User: The target is a DUF2493 domain-containing protein: MDTTADAHNDRSQPDHPADGLSVIVAGSRSILNCLSRDGQRRIVAEAIDRSGFAVAEIVSGTARGVDQLGEDWATQRGIPVERFPADWNTHGKAAGPIRNEKMAEYADALVAIRVNGSAGTGDMIDTGTDVLGTDRVHRVPVTSSE

The starting minibinder is: GSKELIEELEELLAENPSAGKNKKKIKEAVKEIRELSKDDPKLKGKAYKLLWEYQEDPELIEEFVKELEQ

The predicted pose of the binder on its target:
């Protein structure tokens, strides 16, 4: 029985089945150039784990690199993936930012792995922070040694 | 063909897009993609995707996008 007596505008929102979040995993394609495949998988898995988010669904921008590694992480665990491909034909250079906004509006949280300050990942972080709030954005900077 | 051109663009972007020789080759590929896209509009979309995904430097993105949009 739901009560209407919540006097303080309770912000509880069960956006998902009861025990998990819809989490964007986004990051720089250049992760593919930094590490072995096992290293790449480890960075993504550790980023998700250290976020503290309970993951019920991964949200992916479908790019190569971190996006794909996040999808792989989910698939290996039987976790569903929701995909947001950008519409480059319709929006040109604006397609990435538009897609990022759609993901942020859909998801509950963001894990972002940013290699060498990449611009595309920076846009996702800014959008996620604006829409989801700082407490729902986990950032992992990666600097290549080269 | 247009498929080979997109593959060449991706290889150049993956290698080192800011190196002078590669930068020139990327501009040439983008120019050719622009011309071919008059008869194959999806080709431009593929180029935008690659430029977005491989670029770490906003100035390089803008420079190559300008070439694509001429």

Every structure and binding effect here is a computed estimate, not a measurement.

The first design is K49P/E53G, in the binder's third helix, where K49 rests on target W88 and E53 on target A63. Would it hold the target more firmly?

Expert: No, less firmly, by the prediction. No reliable bound pose emerges. Proline and glycine both tend to destabilize helices, though either mutation could be responsible.

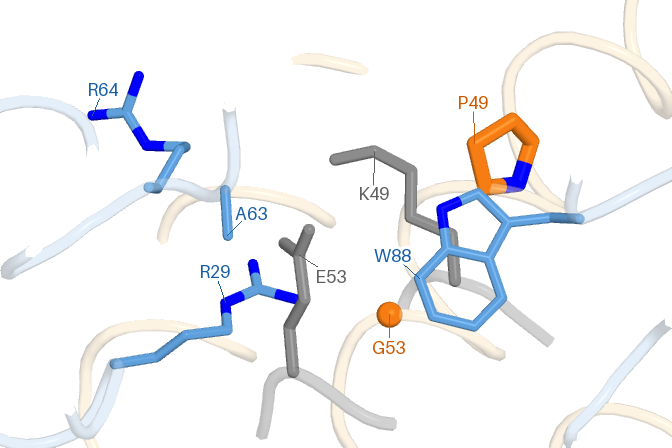
K49P/E53G near target R29, A63, R64 and W88, with old side chains gray, new ones orange and target residues blue. Throughout, dashed lines are the polar contacts of just the one model drawn; some don't hold up in repeat predictions, and the text doesn't count them.

User: Binder G45, also in helix 3, grazes target W88 and N89. Is G45V/E53I a weaker or stronger partner?

Expert: Much weaker, the prediction suggests, and its placement is uncertain. Valine may crowd a spot where glycine fits, or isoleucine may be a poor substitute for the charged E53.

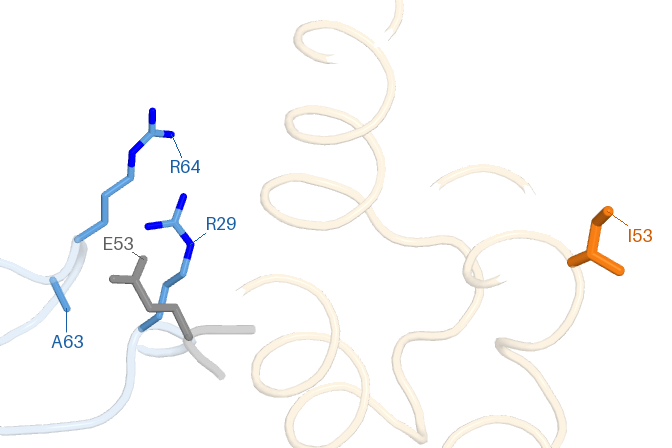
E53I laid onto the earlier design's pose, near target R29, A63 and R64.

User: Should I prioritize E53R alone, reversing the charge beside target A63?

Expert: No, predicted binding falls sharply, with no convincing pose. Target R29 and R64 lie nearby, so this positively charged patch probably suits glutamate and repels arginine.

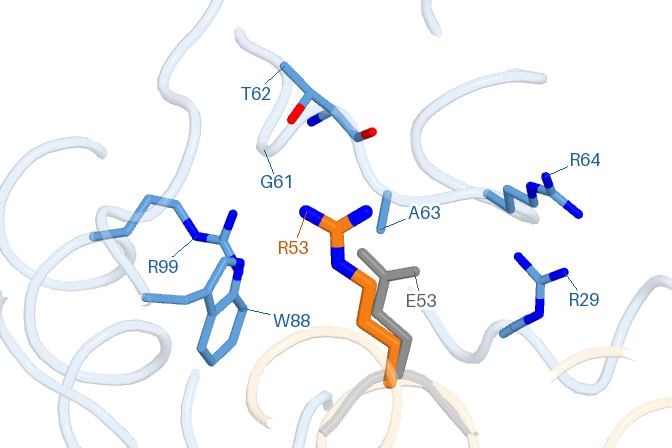
E53R laid onto the earlier design's pose, with target residues including R29, A63, R64 and R99.

User: Binder Y48 lies against target W88, G92 and K93, while E69 in helix 4 just brushes K93. Would Y48Q/E69W grip more firmly?

Expert: No, far less firmly in the prediction, which leaves the pose unresolved. Glutamine lacks tyrosine's broad ring, and tryptophan removes a negative charge near a lysine. Either could hurt.

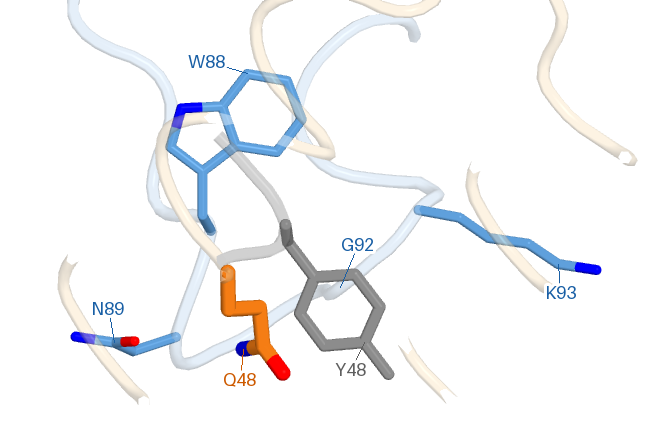
Y48Q beside target W88, N89, G92 and K93.

User: K49S/E53T puts small polar residues at the contacts with target W88 and A63. Weaker or stronger?

Expert: Weaker, it appears from the modelling, with no dependable pose. The shorter side chains may not reach those partners, and the negative charge at 53 is gone again.

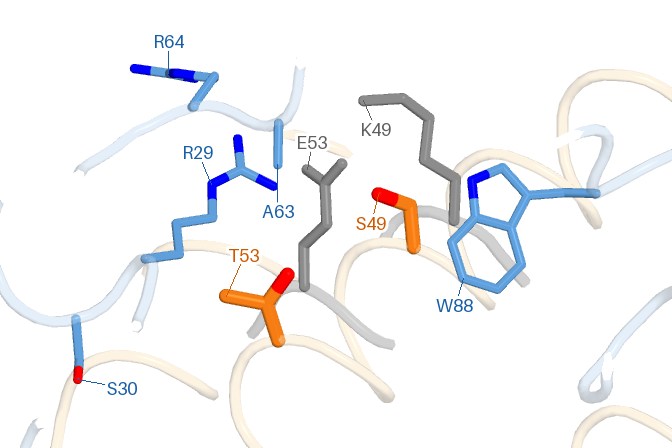
K49S/E53T near target R29, S30, A63, R64 and W88.

User: Binder E10, in helix 1, forms a salt bridge with target R29. E56, in a loop, hydrogen-bonds to target S30 and leans on S118. Should I prioritize E10D/E56V?

Expert: No, expected binding drops, and the binder finds no clear position. Aspartate keeps the charge but shortens its reach, while valine's side chain cannot hydrogen-bond. Their effects cannot be separated here.

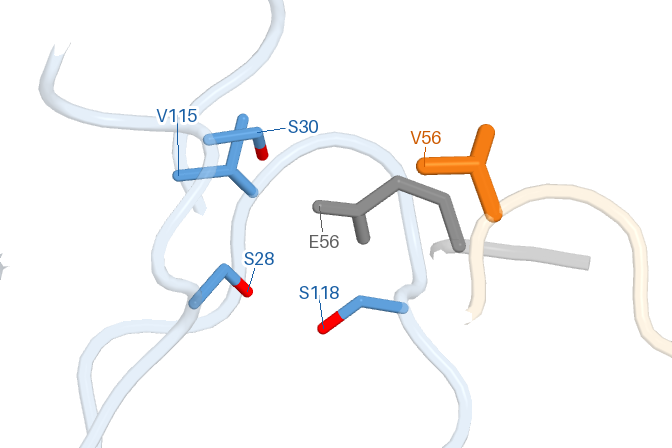
E56V near target S28, S30, V115 and S118.

User: Next to E53, binder Y54 both lies against target R29 and hydrogen-bonds to it. Would E53L/Y54L hold on more firmly?

Expert: No, the predicted hold is much looser, without a trustworthy pose. Leucines offer neither a charge nor a hydroxyl, which plausibly makes them poor neighbors for arginine.

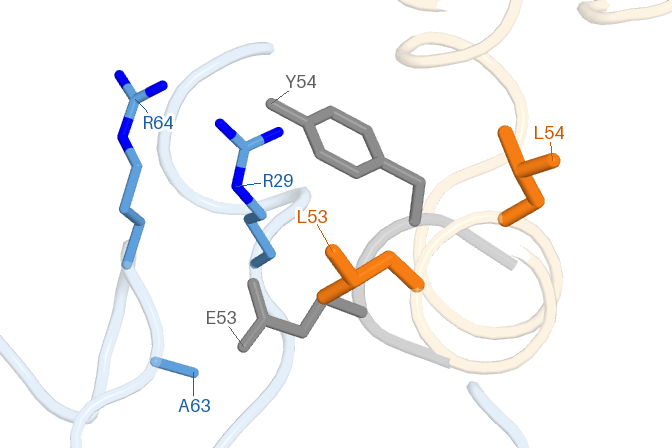
E53L/Y54L near target R29, A63 and R64.

User: Binder W52 nestles against target W88, G96, P97 and G120. Is G45T/W52L, which also changes the glycine skimming W88 and N89, weaker or stronger?

Expert: Far weaker, according to the prediction, and no pose stands out. Leucine probably cannot cover the surface that tryptophan spans, although threonine at 45 may also interfere.

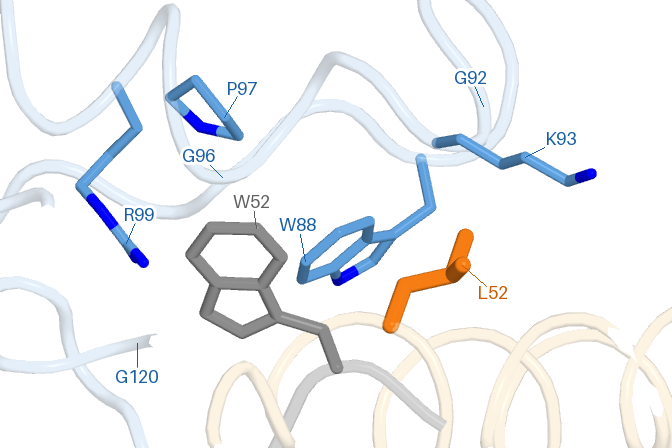
W52L among target residues including W88, G96, P97 and G120.

User: Should I prioritize E53F, putting a ring at the contact with target A63?

Expert: No, modelled binding falls steeply, and the pose is again uncertain. Every replacement so far removes the negative charge at 53, suggesting that it matters more than extra hydrophobic surface.

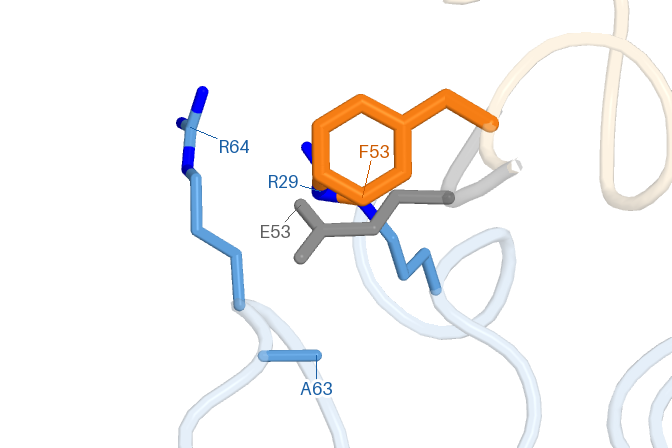
E53F near target R29, A63 and R64.

User: Binder V65, in helix 4, sits against target K93. Would V65F hold the target more firmly?

Expert: Yes, more firmly, by the prediction, making V65F the current lead. F65 still lies against K93, and binder E62 gains a salt bridge to that lysine. The ring may support the lysine's hydrocarbon stem, positioning its charged tip for E62.

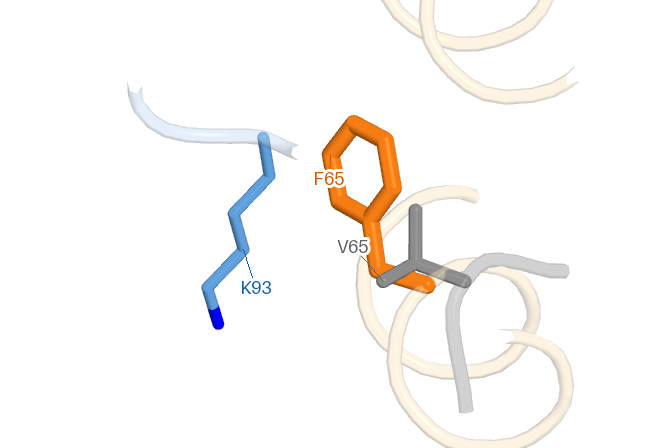
V65F beside target K93.

User: Starting from the current lead, F65L replaces that ring on target K93. Weaker or stronger?

Expert: Much weaker, it appears in the prediction. L65 hardly reaches K93, and the E62 salt bridge disappears. With valine and leucine both trailing phenylalanine, the ring's size or flat face seems to count. F65 stays.

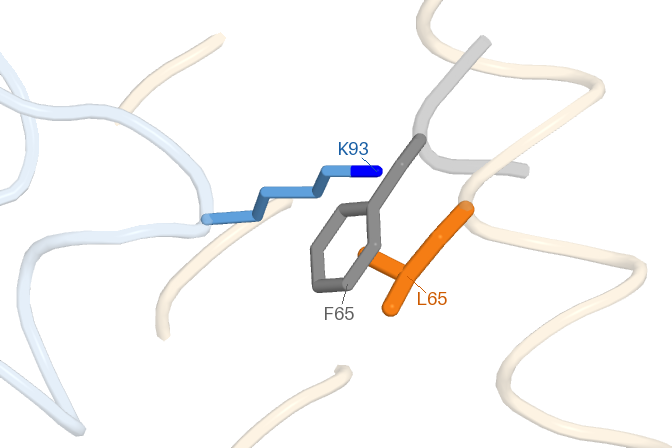
F65L beside target K93.

User: Should I prioritize E56G, at the loop residue that hydrogen-bonds to target S30 and touches S118?

Expert: No, predicted binding falls far below the current lead's. G56 makes no lasting target contact. Binder E53 now rests on target R29 and forms a salt bridge with it, but that apparently cannot replace the loop's anchor.

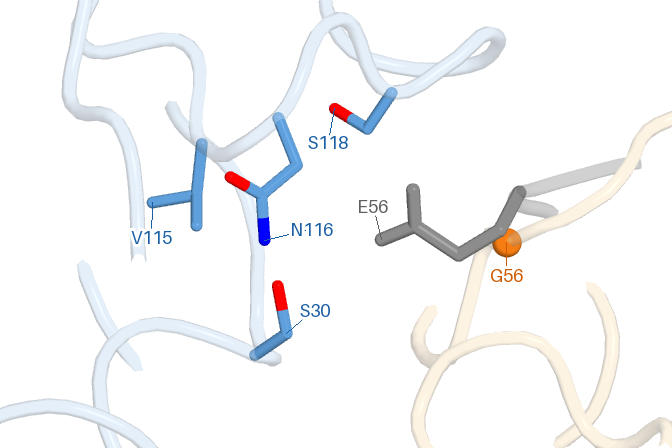
E56G near target S30, V115, N116 and S118.

User: In the current lead, W52 touches target D123 as well as W88, G96, P97 and G120. Would W52M bind more firmly?

Expert: No, far less firmly, the modelling says, with no credible pose. This mutation isolates position 52, and suggests that a slim, flexible hydrophobic chain cannot stand in for the wide, rigid indole.

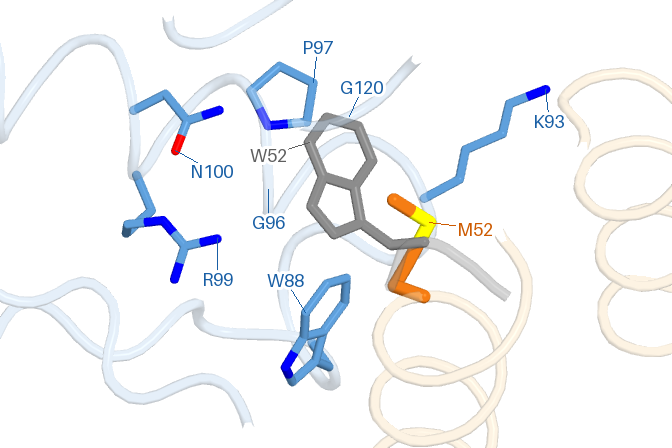
W52M among target residues including W88, G96, P97 and G120.

User: Binder E10 forms salt bridges with both target R29 and R64 in the current lead. Is E10Q weaker or stronger?

Expert: Weaker, as predicted here. Q10 only grazes the arginines, and binder Y54 loses its hydrogen bond to R29. Glutamine is about the same size, so the charge probably matters, perhaps also holding R29 in place for Y54.

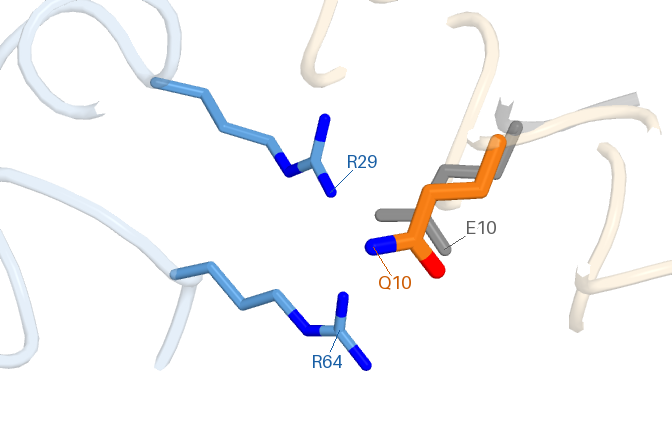
E10Q near target R29 and R64.

User: Binder K49 rests on target W88, while I61 in helix 4 has no consistent target contact. Should I prioritize K49R/I61Q?

Expert: Yes, predicted binding rises greatly, and this becomes the current lead, retaining F65. R49 still rests on W88, and Q61 lightly touches target A119. Binder E56 gains a hydrogen bond to the backbone of target S30, and its own backbone bonds to that of A119. Arginine may stack better on tryptophan, or glutamine may help the nearby loop settle, but neither mutation is tested alone.

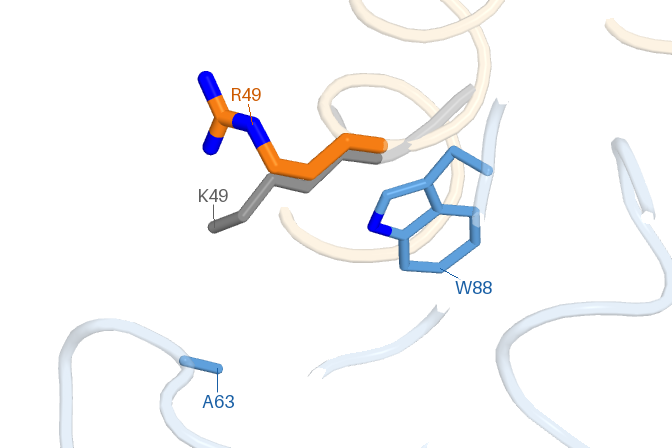
K49R near target A63 and W88.

User: E56 now engages target S30, S118 and A119, and binder P58 also sits on A119. Would E56T/P58Q hold on more firmly?

Expert: No, the computed hold is far weaker. T56 lies against target G117 and S118 without the hydrogen bonds, and Q58 scarcely meets A119. Binder E10 gains a salt bridge to target R29 and E53 moves against it, but Y54 loses its hydrogen bond there and R49 brings a like charge close. Threonine's shorter reach or the loss of proline's rigidity may unsettle the interface.

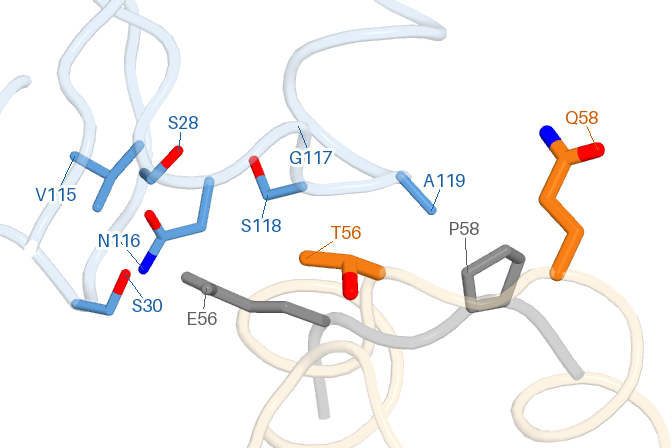
E56T/P58Q near target residues including S30, G117, S118 and A119.

User: E56K changes only the glutamate bonded to target S30 and A119 and resting on S118. Is it weaker or stronger than the current lead?

Expert: Much weaker, the prediction indicates. K56 merely brushes target S30, N116, S118 and A119, and binder W52 loses touch with D123. Binder E53 gains packing and a salt bridge with target R29, and the G45 backbone hydrogen-bonds to target N89, without making up the loss. Like glycine, valine and threonine, lysine probably cannot reproduce glutamate's hydrogen bonding at S30.

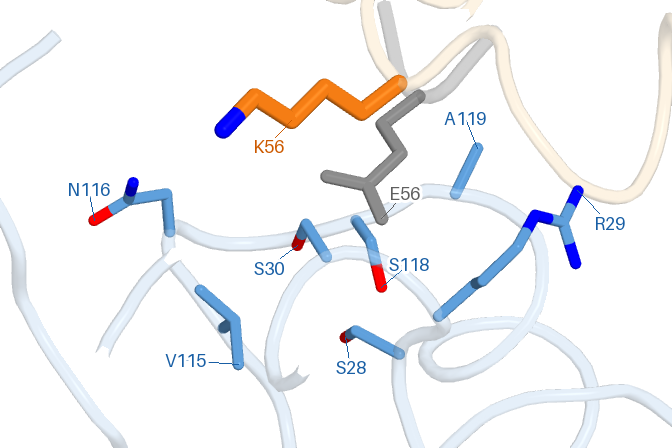
E56K near target residues including S30, N116, S118 and A119.

User: Which design is best overall, and what does this target want from a binder?

Expert: The best is K49R/I61Q/V65F, predicted to bind far better than the start, with a well-defined interface: GSKELIEELEELLAENPSAGKNKKKIKEAVKEIRELSKDDPKLKGKAYRLLWEYQEDPELQEEFFKELEQ

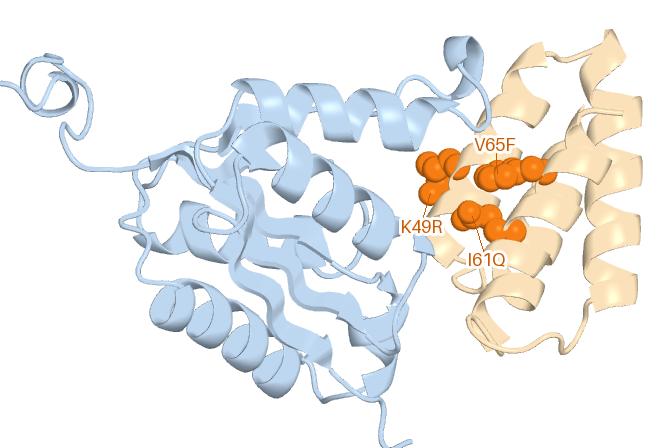
The final complex, with the target pale blue, the binder pale orange and the side chains that differ from the start as orange spheres.

The predictions favor aromatic rings along the target's W88 to P97 surface. Binder W52 covers W88, G96 and P97 and reaches G120 and D123, while Y48 lies on W88, G92 and K93. F65 rests on K93, with E62 supplying a salt bridge and E69 also in contact. R49 on W88 and Q61 near A119 are favored as a pair.

Around target R29 and R64, they favor acidic and hydrogen-bonding side chains: E10, which pairs with R64 in the final design, E53 against A63, and Y54 bonded to R29. In the loop, E56 ties down target S30 and A119, with P58 resting on A119. The evidence for keeping G45, Y48, Y54 and P58 is less direct, since each changes only alongside another mutation.

The predictions argue against trading the rings at 52 or 65 for aliphatic chains, removing the negative charge at 10, 53 or 56, and placing a positive charge at 53 or 56.